# Side-chain recognition between a minibinder and a tail terminator

The target is the tail terminator from Microbacteriaceae.

Target sequence: MSDDQTVRAYLVEQLNLPDDWLVIPEQRFPETLSVTTVVLQHTRIEHLAAAPIGNLEHQVVLSVLDPHTDIAAAENALDDAVTEVIGRIDAHSRIGWTTADKVMHRDTYPAWNITLTVITGRPPLPAPPEAE

Starting binder sequence: SEVYLVIRKMPNNSLLVMDEYGDAFFVKIKKRNFRRAREGRYILARLRAEGDERPTVIAVRFLN

Modelled complex:
């Protein structure tokens, strides 16, 4: 991840979600859906306490929403979408996930909220530090 | 093989680890070894990775 890139932009680039999905890299949920929609909410930044170099741990909620009005169709599409997203997350060394929670967005759209963990703040590797 | 601190156990047999330089990243590990891993404990491990892919632990010894 470059120094100028936001975590949200990094996630869009790295997850490389299907071109026919709508990906919204900000905390904005559309009123209506026409395609599978992903919303990224950057919710928390913490210092990674165990890391002396000052790695940051970011929490991002990735919401996957499905436009089907038939609940059975929506759930099937969401199962496929969640599986694809998790598989892409699990391929990265700096992107992880902790939970995936199924919810009803606005009491209408079934959705998955996947809580991501993103590790940033690693500088280019220097010569190894001297032992302390 | 190098020494890593196990920071956190993650879903799908993954760990958040920290190397000797203080850099943290995710690794995959076999299920039987995932069960033995403990947060806050060290492992001696050999990793395999291609490019920026999540590394896999290919050999591990659990340190006290």
């Amino acid at each position: 991840m470059s120094d100028d890139q936001t975590v949200r932009a990094y996630l869009v680039e790295q997850l490389n979600l299907p071109d026919d999905w709508l990906v919204i890299p900000e905390q904005r949920f559309p009123e209506t859906l026409s395609v599978t929609t992903v919303v990224l909410q950057h919710t928390r930044i913490e210092h990674l306490a165990a890391a002396p170099i000052g790695n940051l741990e970011h929490q991002v909620v990735l919401s996957v929403l499905d436009p089907h009005t038939d609940i059975a169709a929506a759930e099937n599409a969401l199962d496929d979408a969640v599986t694809e997203v998790i598989g892409r997350i699990d391929a990265h060394s700096r992107i992880g996930w902790t939970t995936a929670d199924k919810v009803m967005h606005r009491d209408t759209y079934p959705a998955w909220n996947i809580t991501l963990t993103v590790i940033t703040g690693r500088p280019p590797l220097p010569a190894p530090p001297e032992a302390e | 093989s190098e020494v890593y601190l196990v920071i956190r156990k993650m879903p799908n047999n993954s760990l958040l680890v920290m190397d000797e330089y203080g850099d943290a990243f995710f690794v995959k590990i076999k299920k039987r070894n995932f069960r033995r891993a403990r947060e806050g404990r060290y492992i001696l491990a050999r990793l395999r990775a291609e490019g920026d892919e999540r590394p896999t632990v290919i050999a591990v010894r659990f340190l006290n």

All structures and binding effects here are computed; none of these binders has been made or assayed.

## 1. A24I+D52T+E53T+R54S

In the starting design, the first parent, Arg54 forms a salt bridge with target Asp90 and hydrogen-bonds to the surrounding backbone. Binder Asp52 and Glu53 only graze the target, while the Ala24 backbone bonds to target Asn55 and Arg94.

Relative to the parent, the variant is predicted to bind far worse. Ser54 keeps only a backbone bond to target Ala91, and Ile24 gains packing but loses its bond to Asn55. Losing the arginine network is the likeliest cause, though no substitution is isolated.

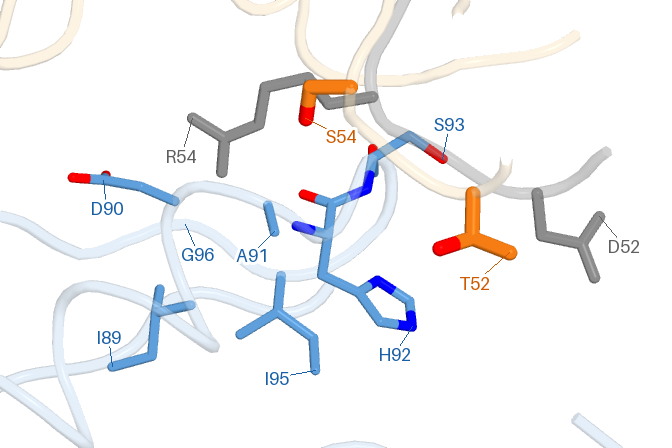
R54S and D52T beside target Asp90, Ala91 and His92, with old side chains gray, new ones orange and target residues blue. Throughout, dashed lines are the polar contacts of just the one model drawn; the discussion ignores those that don't recur across predictions.

## 2. F26I

Binder Phe26, on strand 3, lies against target Ser93 through Gly96, Thr117 and Ile119. In the model, F26I weakens the association. Isoleucine preserves a backbone hydrogen bond to Ser93 but packs against that residue alone, suggesting that a short, branched side chain cannot cover the surface the ring spans.

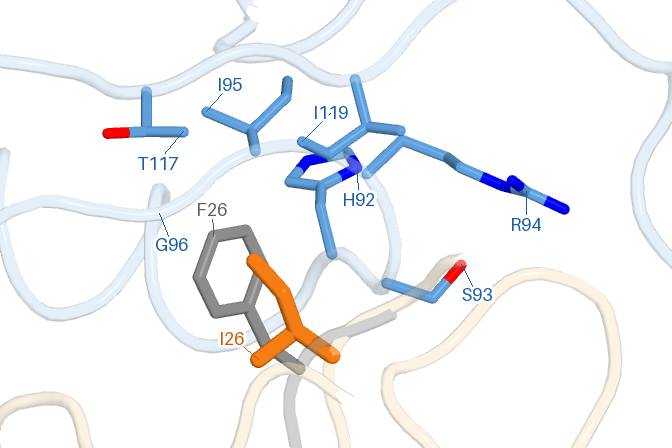
F26I with target Ser93 through Gly96, Thr117 and Ile119.

## 3. A24S

Binder Ala24, also on strand 3, holds target Asn55 and Arg94 through its backbone. In silico, A24S should leave affinity about the same. Serine keeps those bonds and adds packing and another hydrogen bond with Asn55. The gain may merely repay the cost of taking a hydroxyl out of water.

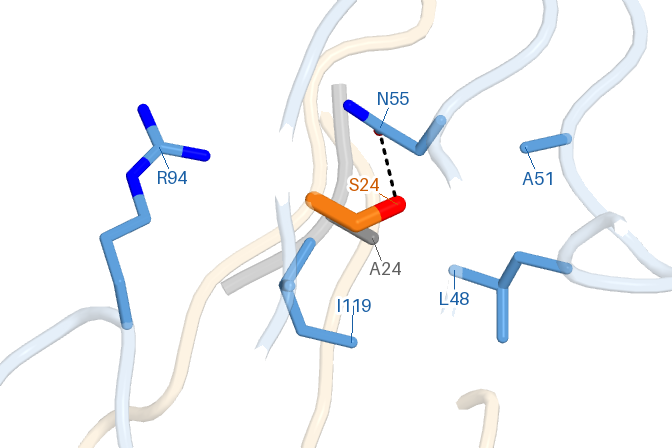
A24S with target Asn55 and Arg94.

## 4. L5M

Binder Leu5, on strand 1, just reaches target Ala50. L5M moves predicted binding in neither direction. Methionine settles against Ala50, but contact with a lone methyl group probably buries too little surface to matter.

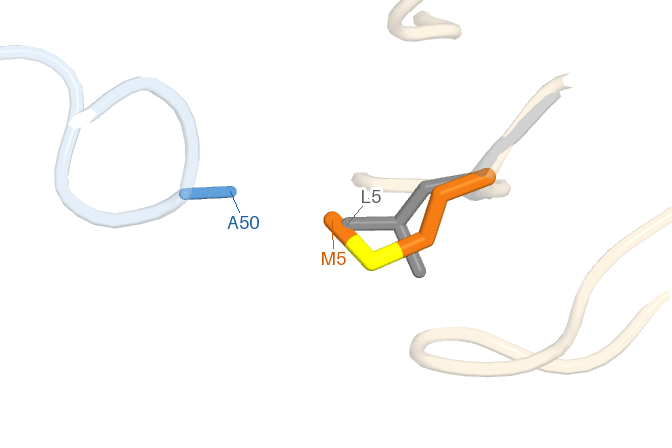
L5M beside target Ala50.

## 5. F25V

Here the substitution is F25V, replacing a strand 3 ring that rests on target Ser93 and Arg94. The result is a looser predicted binder than the parent. Valine retains only Ser93, and binder Ile7 and Met18 lose contact with target Ala50 and Pro52, respectively. Other contacts form, so the smaller residue may seat the binder differently.

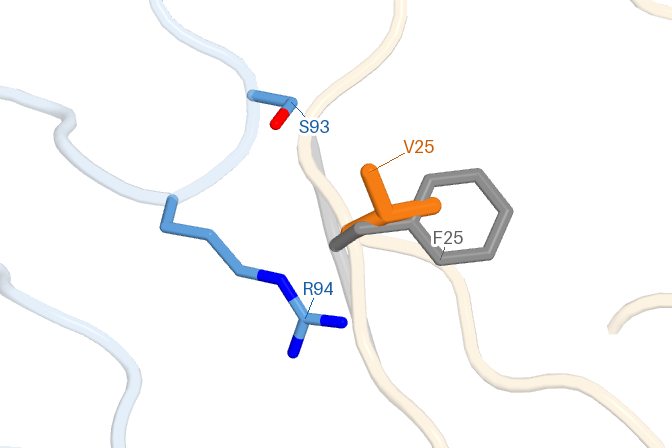
F25V with target Ser93 and Arg94.

## 6. R8N

Binder Arg8, on strand 1, forms a salt bridge with target Glu57. R8N is expected to bind about as well as the parent. Asparagine makes no lasting target contact, which suggests that the bridge contributes little, as is common when water competes for both charges.

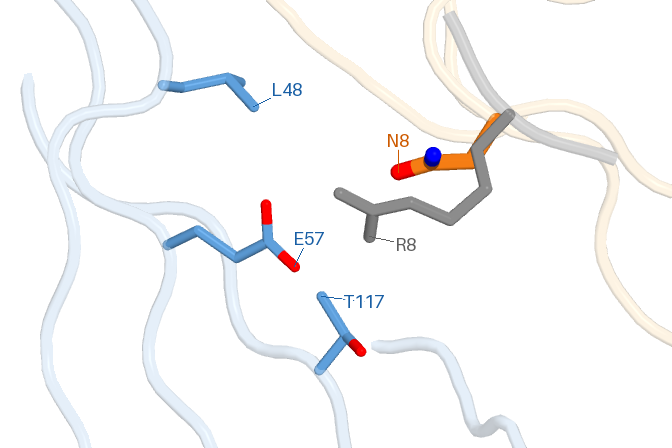
R8N with target Leu48, Glu57 and Thr117.

## 7. I7E+R8M+F26L+R54V

Binder Ile7 touches target Ala50, Arg8 pairs with target Glu57, and Phe26 and Arg54 together cover the target from Ile89 to Gly96. The substitutions greatly weaken the computed association. The variant cannot be placed reliably, so its contacts are unknown. Losing both the ring and the Arg54 network is a plausible cause.

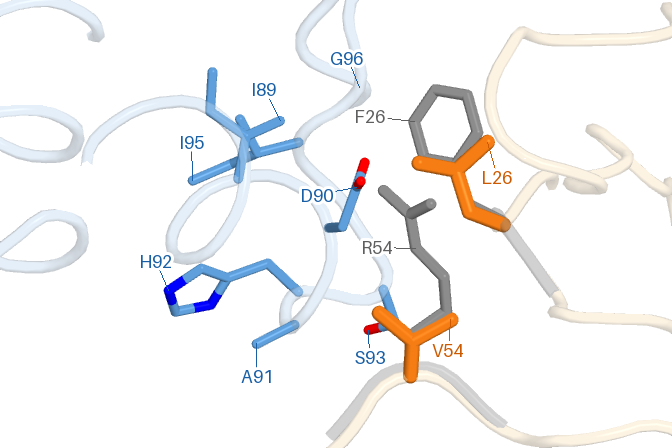
R54V and F26L laid onto the parent's pose, near target Asp90, Ser93 and Ile95.

## 8. M10D+Y21M+F26N+E53H

Besides the broadly packed Phe26, this variant replaces binder Tyr21, which meets target Pro128, and Met10 and Glu53, which brush the target. In silico, affinity should fall steeply. No dependable binding geometry emerges. A small polar residue at position 26 probably forfeits the ring's packing, although the other substitutions may contribute.

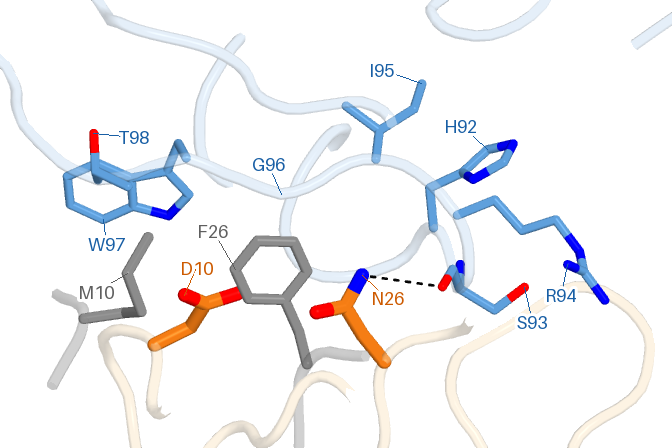
F26N and M10D with target His92 through Thr98.

## 9. M18L+F25N+D52P+E53L

Binder Met18, on strand 2, covers target Ala50 through Pro52; Phe25 meets target Ser93 and Arg94; Asp52 and Glu53 skim target Ala91. Together the substitutions push predicted binding sharply downward.

Leu18 loses Ala50, but Asn25 keeps both partners, so the contacts do not explain so large a drop. Proline at position 52 might distort the loop that presents Arg54.

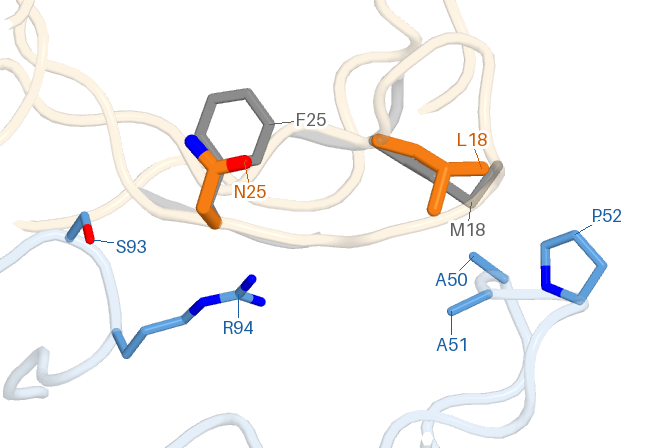
M18L and F25N with target Ala50 through Pro52, Ser93 and Arg94.

## 10. L5V+L16I+D23G+D52N

This variant replaces binder Asp23, salt-bridged to target Arg94; Leu16, packed against target Ile119; and the peripheral Leu5 and Asp52. It is modelled as a looser binder than the parent.

Ile16 keeps its contact, but Gly23 loses the bridge, and the backbone bond to target Asn55 shifts from binder Ala24 to Gly22. A flexible glycine may loosen strand 3, though its share of the effect is unknown.

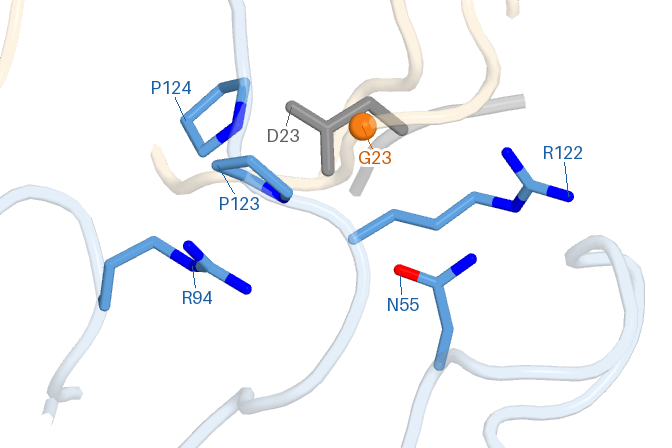
D23G with target Asn55, Arg94 and Pro123.

## 11. P11F+L16Y+G22E+A24E

Binder Pro11 rests on target Trp97 and Thr98, and Leu16 on target Ile119. Binder Gly22 grazes target Asn55, to which the Ala24 backbone bonds. The variant is predicted to bind far worse than the parent, and its placement is uncertain. Every replacement adds bulk and two add charge, so crowding or buried carboxylates may be responsible.

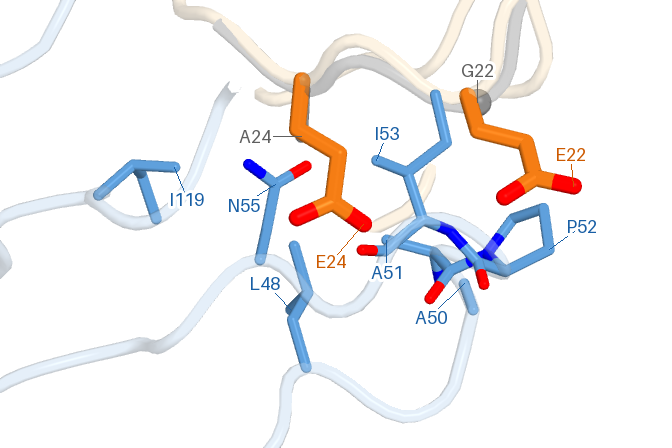
A24E and G22E laid onto the parent's pose, near target Leu48, Asn55 and Ile119.

## 12. D23F

Binder Asp23, on strand 3, pairs its charge with target Arg94. D23F strengthens the modelled association and becomes the new parent.

The ring packs against target Arg94 and Pro123, and the binder's Gly22 backbone gains a bond to target Asn55, although Phe25 loses its packing. Proline's ring and arginine's long side chain both offer surfaces suited to an aromatic partner, apparently worth more here than the salt bridge.

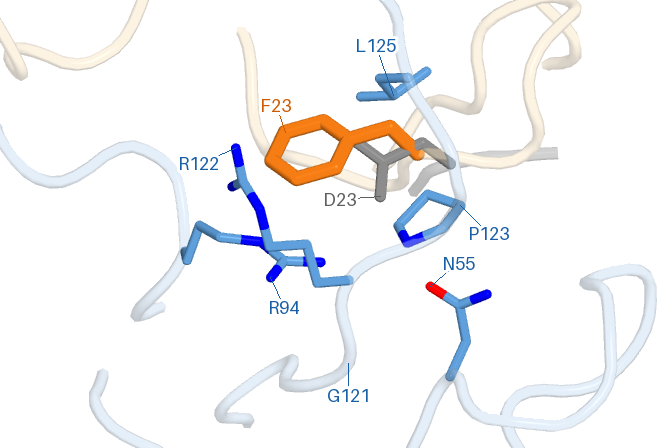
D23F with target Asn55, Arg94 and Pro123.

## 13. Y4F

Binder Tyr4, on strand 1, has no persistent target contact. In silico, Y4F should not appreciably alter affinity. Phenylalanine likewise stays out of the interface, so the hydroxyl seems dispensable.

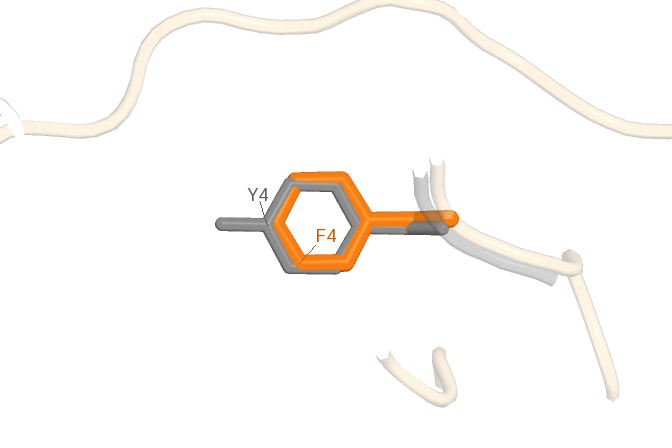
Y4F, with no target residue near enough to draw.

## 14. F23I+R48K+E50H+D52M

Binder Phe23 lies against target Arg94 and Pro123, whereas Arg48 and Glu50 make no steady contact and Asp52 only a marginal one. These substitutions push predicted binding downward. Ile23 keeps Pro123 but loses Arg94, while the Met52 backbone gains bonding to target Ser93. Loss of the ring is a likely cause, though it is not tested alone.

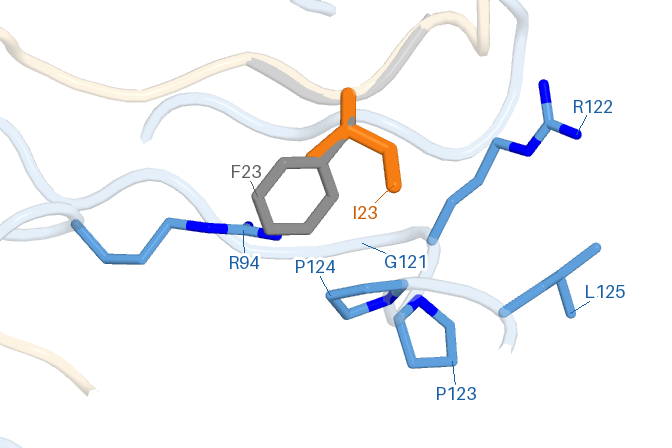
F23I with target Arg94 and Pro123.

## 15. P11K

Under evaluation is P11K, at a strand 1 position touching target Trp97 and Thr98. The variant is a looser predicted binder than the parent. Lysine reaches both residues, although binder Ile7 loses target Leu48. The local contacts explain little; compact, rigid proline may suit the tryptophan surface better than a flexible, charged chain.

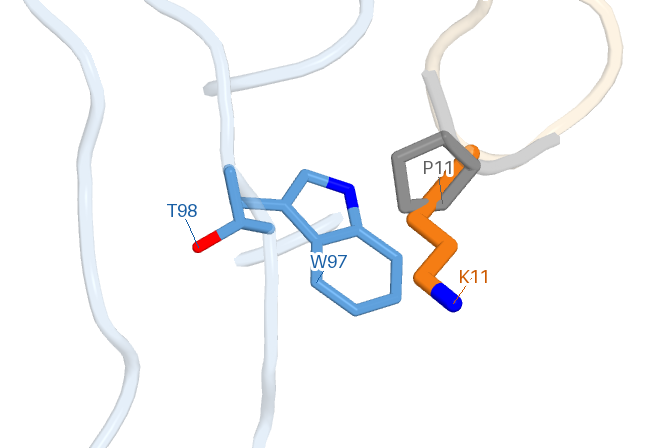
P11K with target Trp97 and Thr98.

## 16. N12S+M18V+D52N+R61E

Binder Asn12, in a loop, hydrogen-bonds to target Asp90, and Met18 covers target Ala50 through Pro52. Binder Asp52 is marginal, and Arg61, on strand 5, has no steady contact. The variant is predicted to bind better than the parent, and all four substitutions are carried forward.

Ser12 keeps the hydrogen bond, Val18 touches only target Ala51, and the other two gain no partners. The contacts do not explain the gain. Valine's preference for strands or the more negative net charge might help, but neither is isolated.

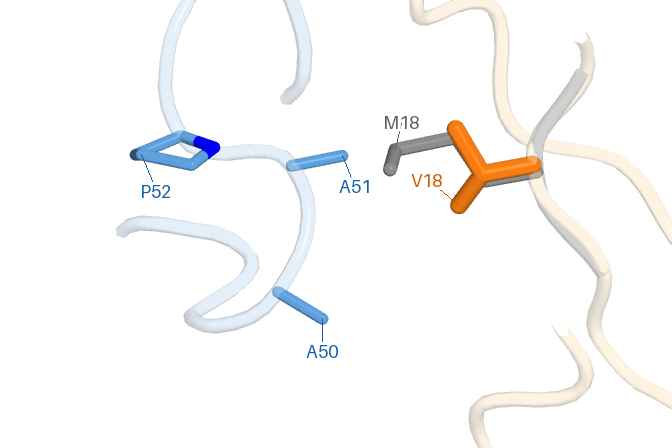
M18V with target Ala50, Ala51 and Pro52.

## 17. M10N+F26V+K28F+R54S

Binder Phe26 and Arg54 engage the target from Ile89 to Gly96, while Met10 lightly touches target Trp97 and Lys28 target Asp90. The substitutions greatly weaken the predicted association, leaving no trustworthy placement. As in variant 7, removing the ring and the arginine together is the probable reason.

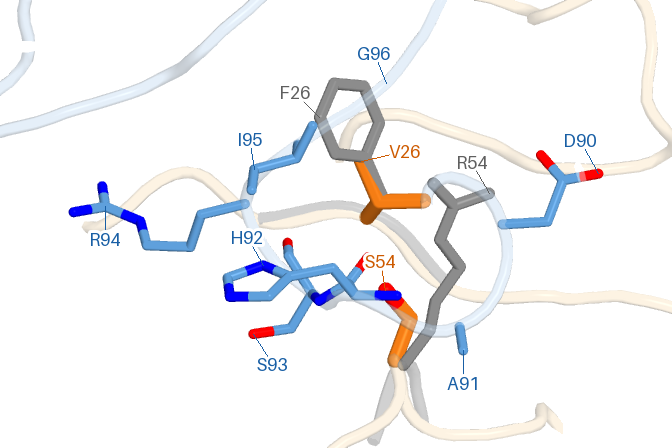
R54S and F26V laid onto the parent's pose, near target Asp90 through Gly96.

## What the target favors

The best design is variant 16, which carries N12S+M18V+D23F+D52N+R61E. It is predicted to bind better than the starting design, with a confidently modelled interface.

Final binder sequence: SEVYLVIRKMPSNSLLVVDEYGFAFFVKIKKRNFRRAREGRYILARLRAEGNERPTVIAVEFLN

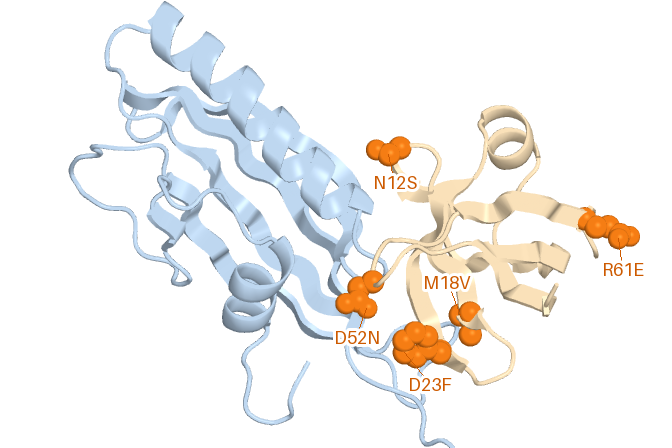
The final complex, with the target pale blue, the binder pale orange and side chains that differ from the start as orange spheres.

The predictions favor an interface built on binder strand 3, with backbone bonds from Gly22, Ala24 and Phe26 to target Asn55, Arg94 and Ser93. Single substitutions support aromatic rings at position 26, reaching target Gly96, Thr117 and Ile119, and at position 23, against target Arg94 and Pro123. Binder Arg54 appears to anchor the complex at target Asp90 and the nearby backbone, although it is only ever replaced alongside other residues.

Around this core, the predictions prefer proline to lysine at binder position 11 and, in the starting design, phenylalanine to valine at 25. They accept alanine or serine at 24, a small hydrogen-bonding residue at 12, and aliphatic side chains at 7, 16 and 18. Positions 4, 5 and 8 tolerate the single substitutions tried. The changes to avoid are removing the ring at 23 or 26 and, on the weaker evidence of combined substitutions, shortening Arg54 or adding bulk and charge at 22 and 24.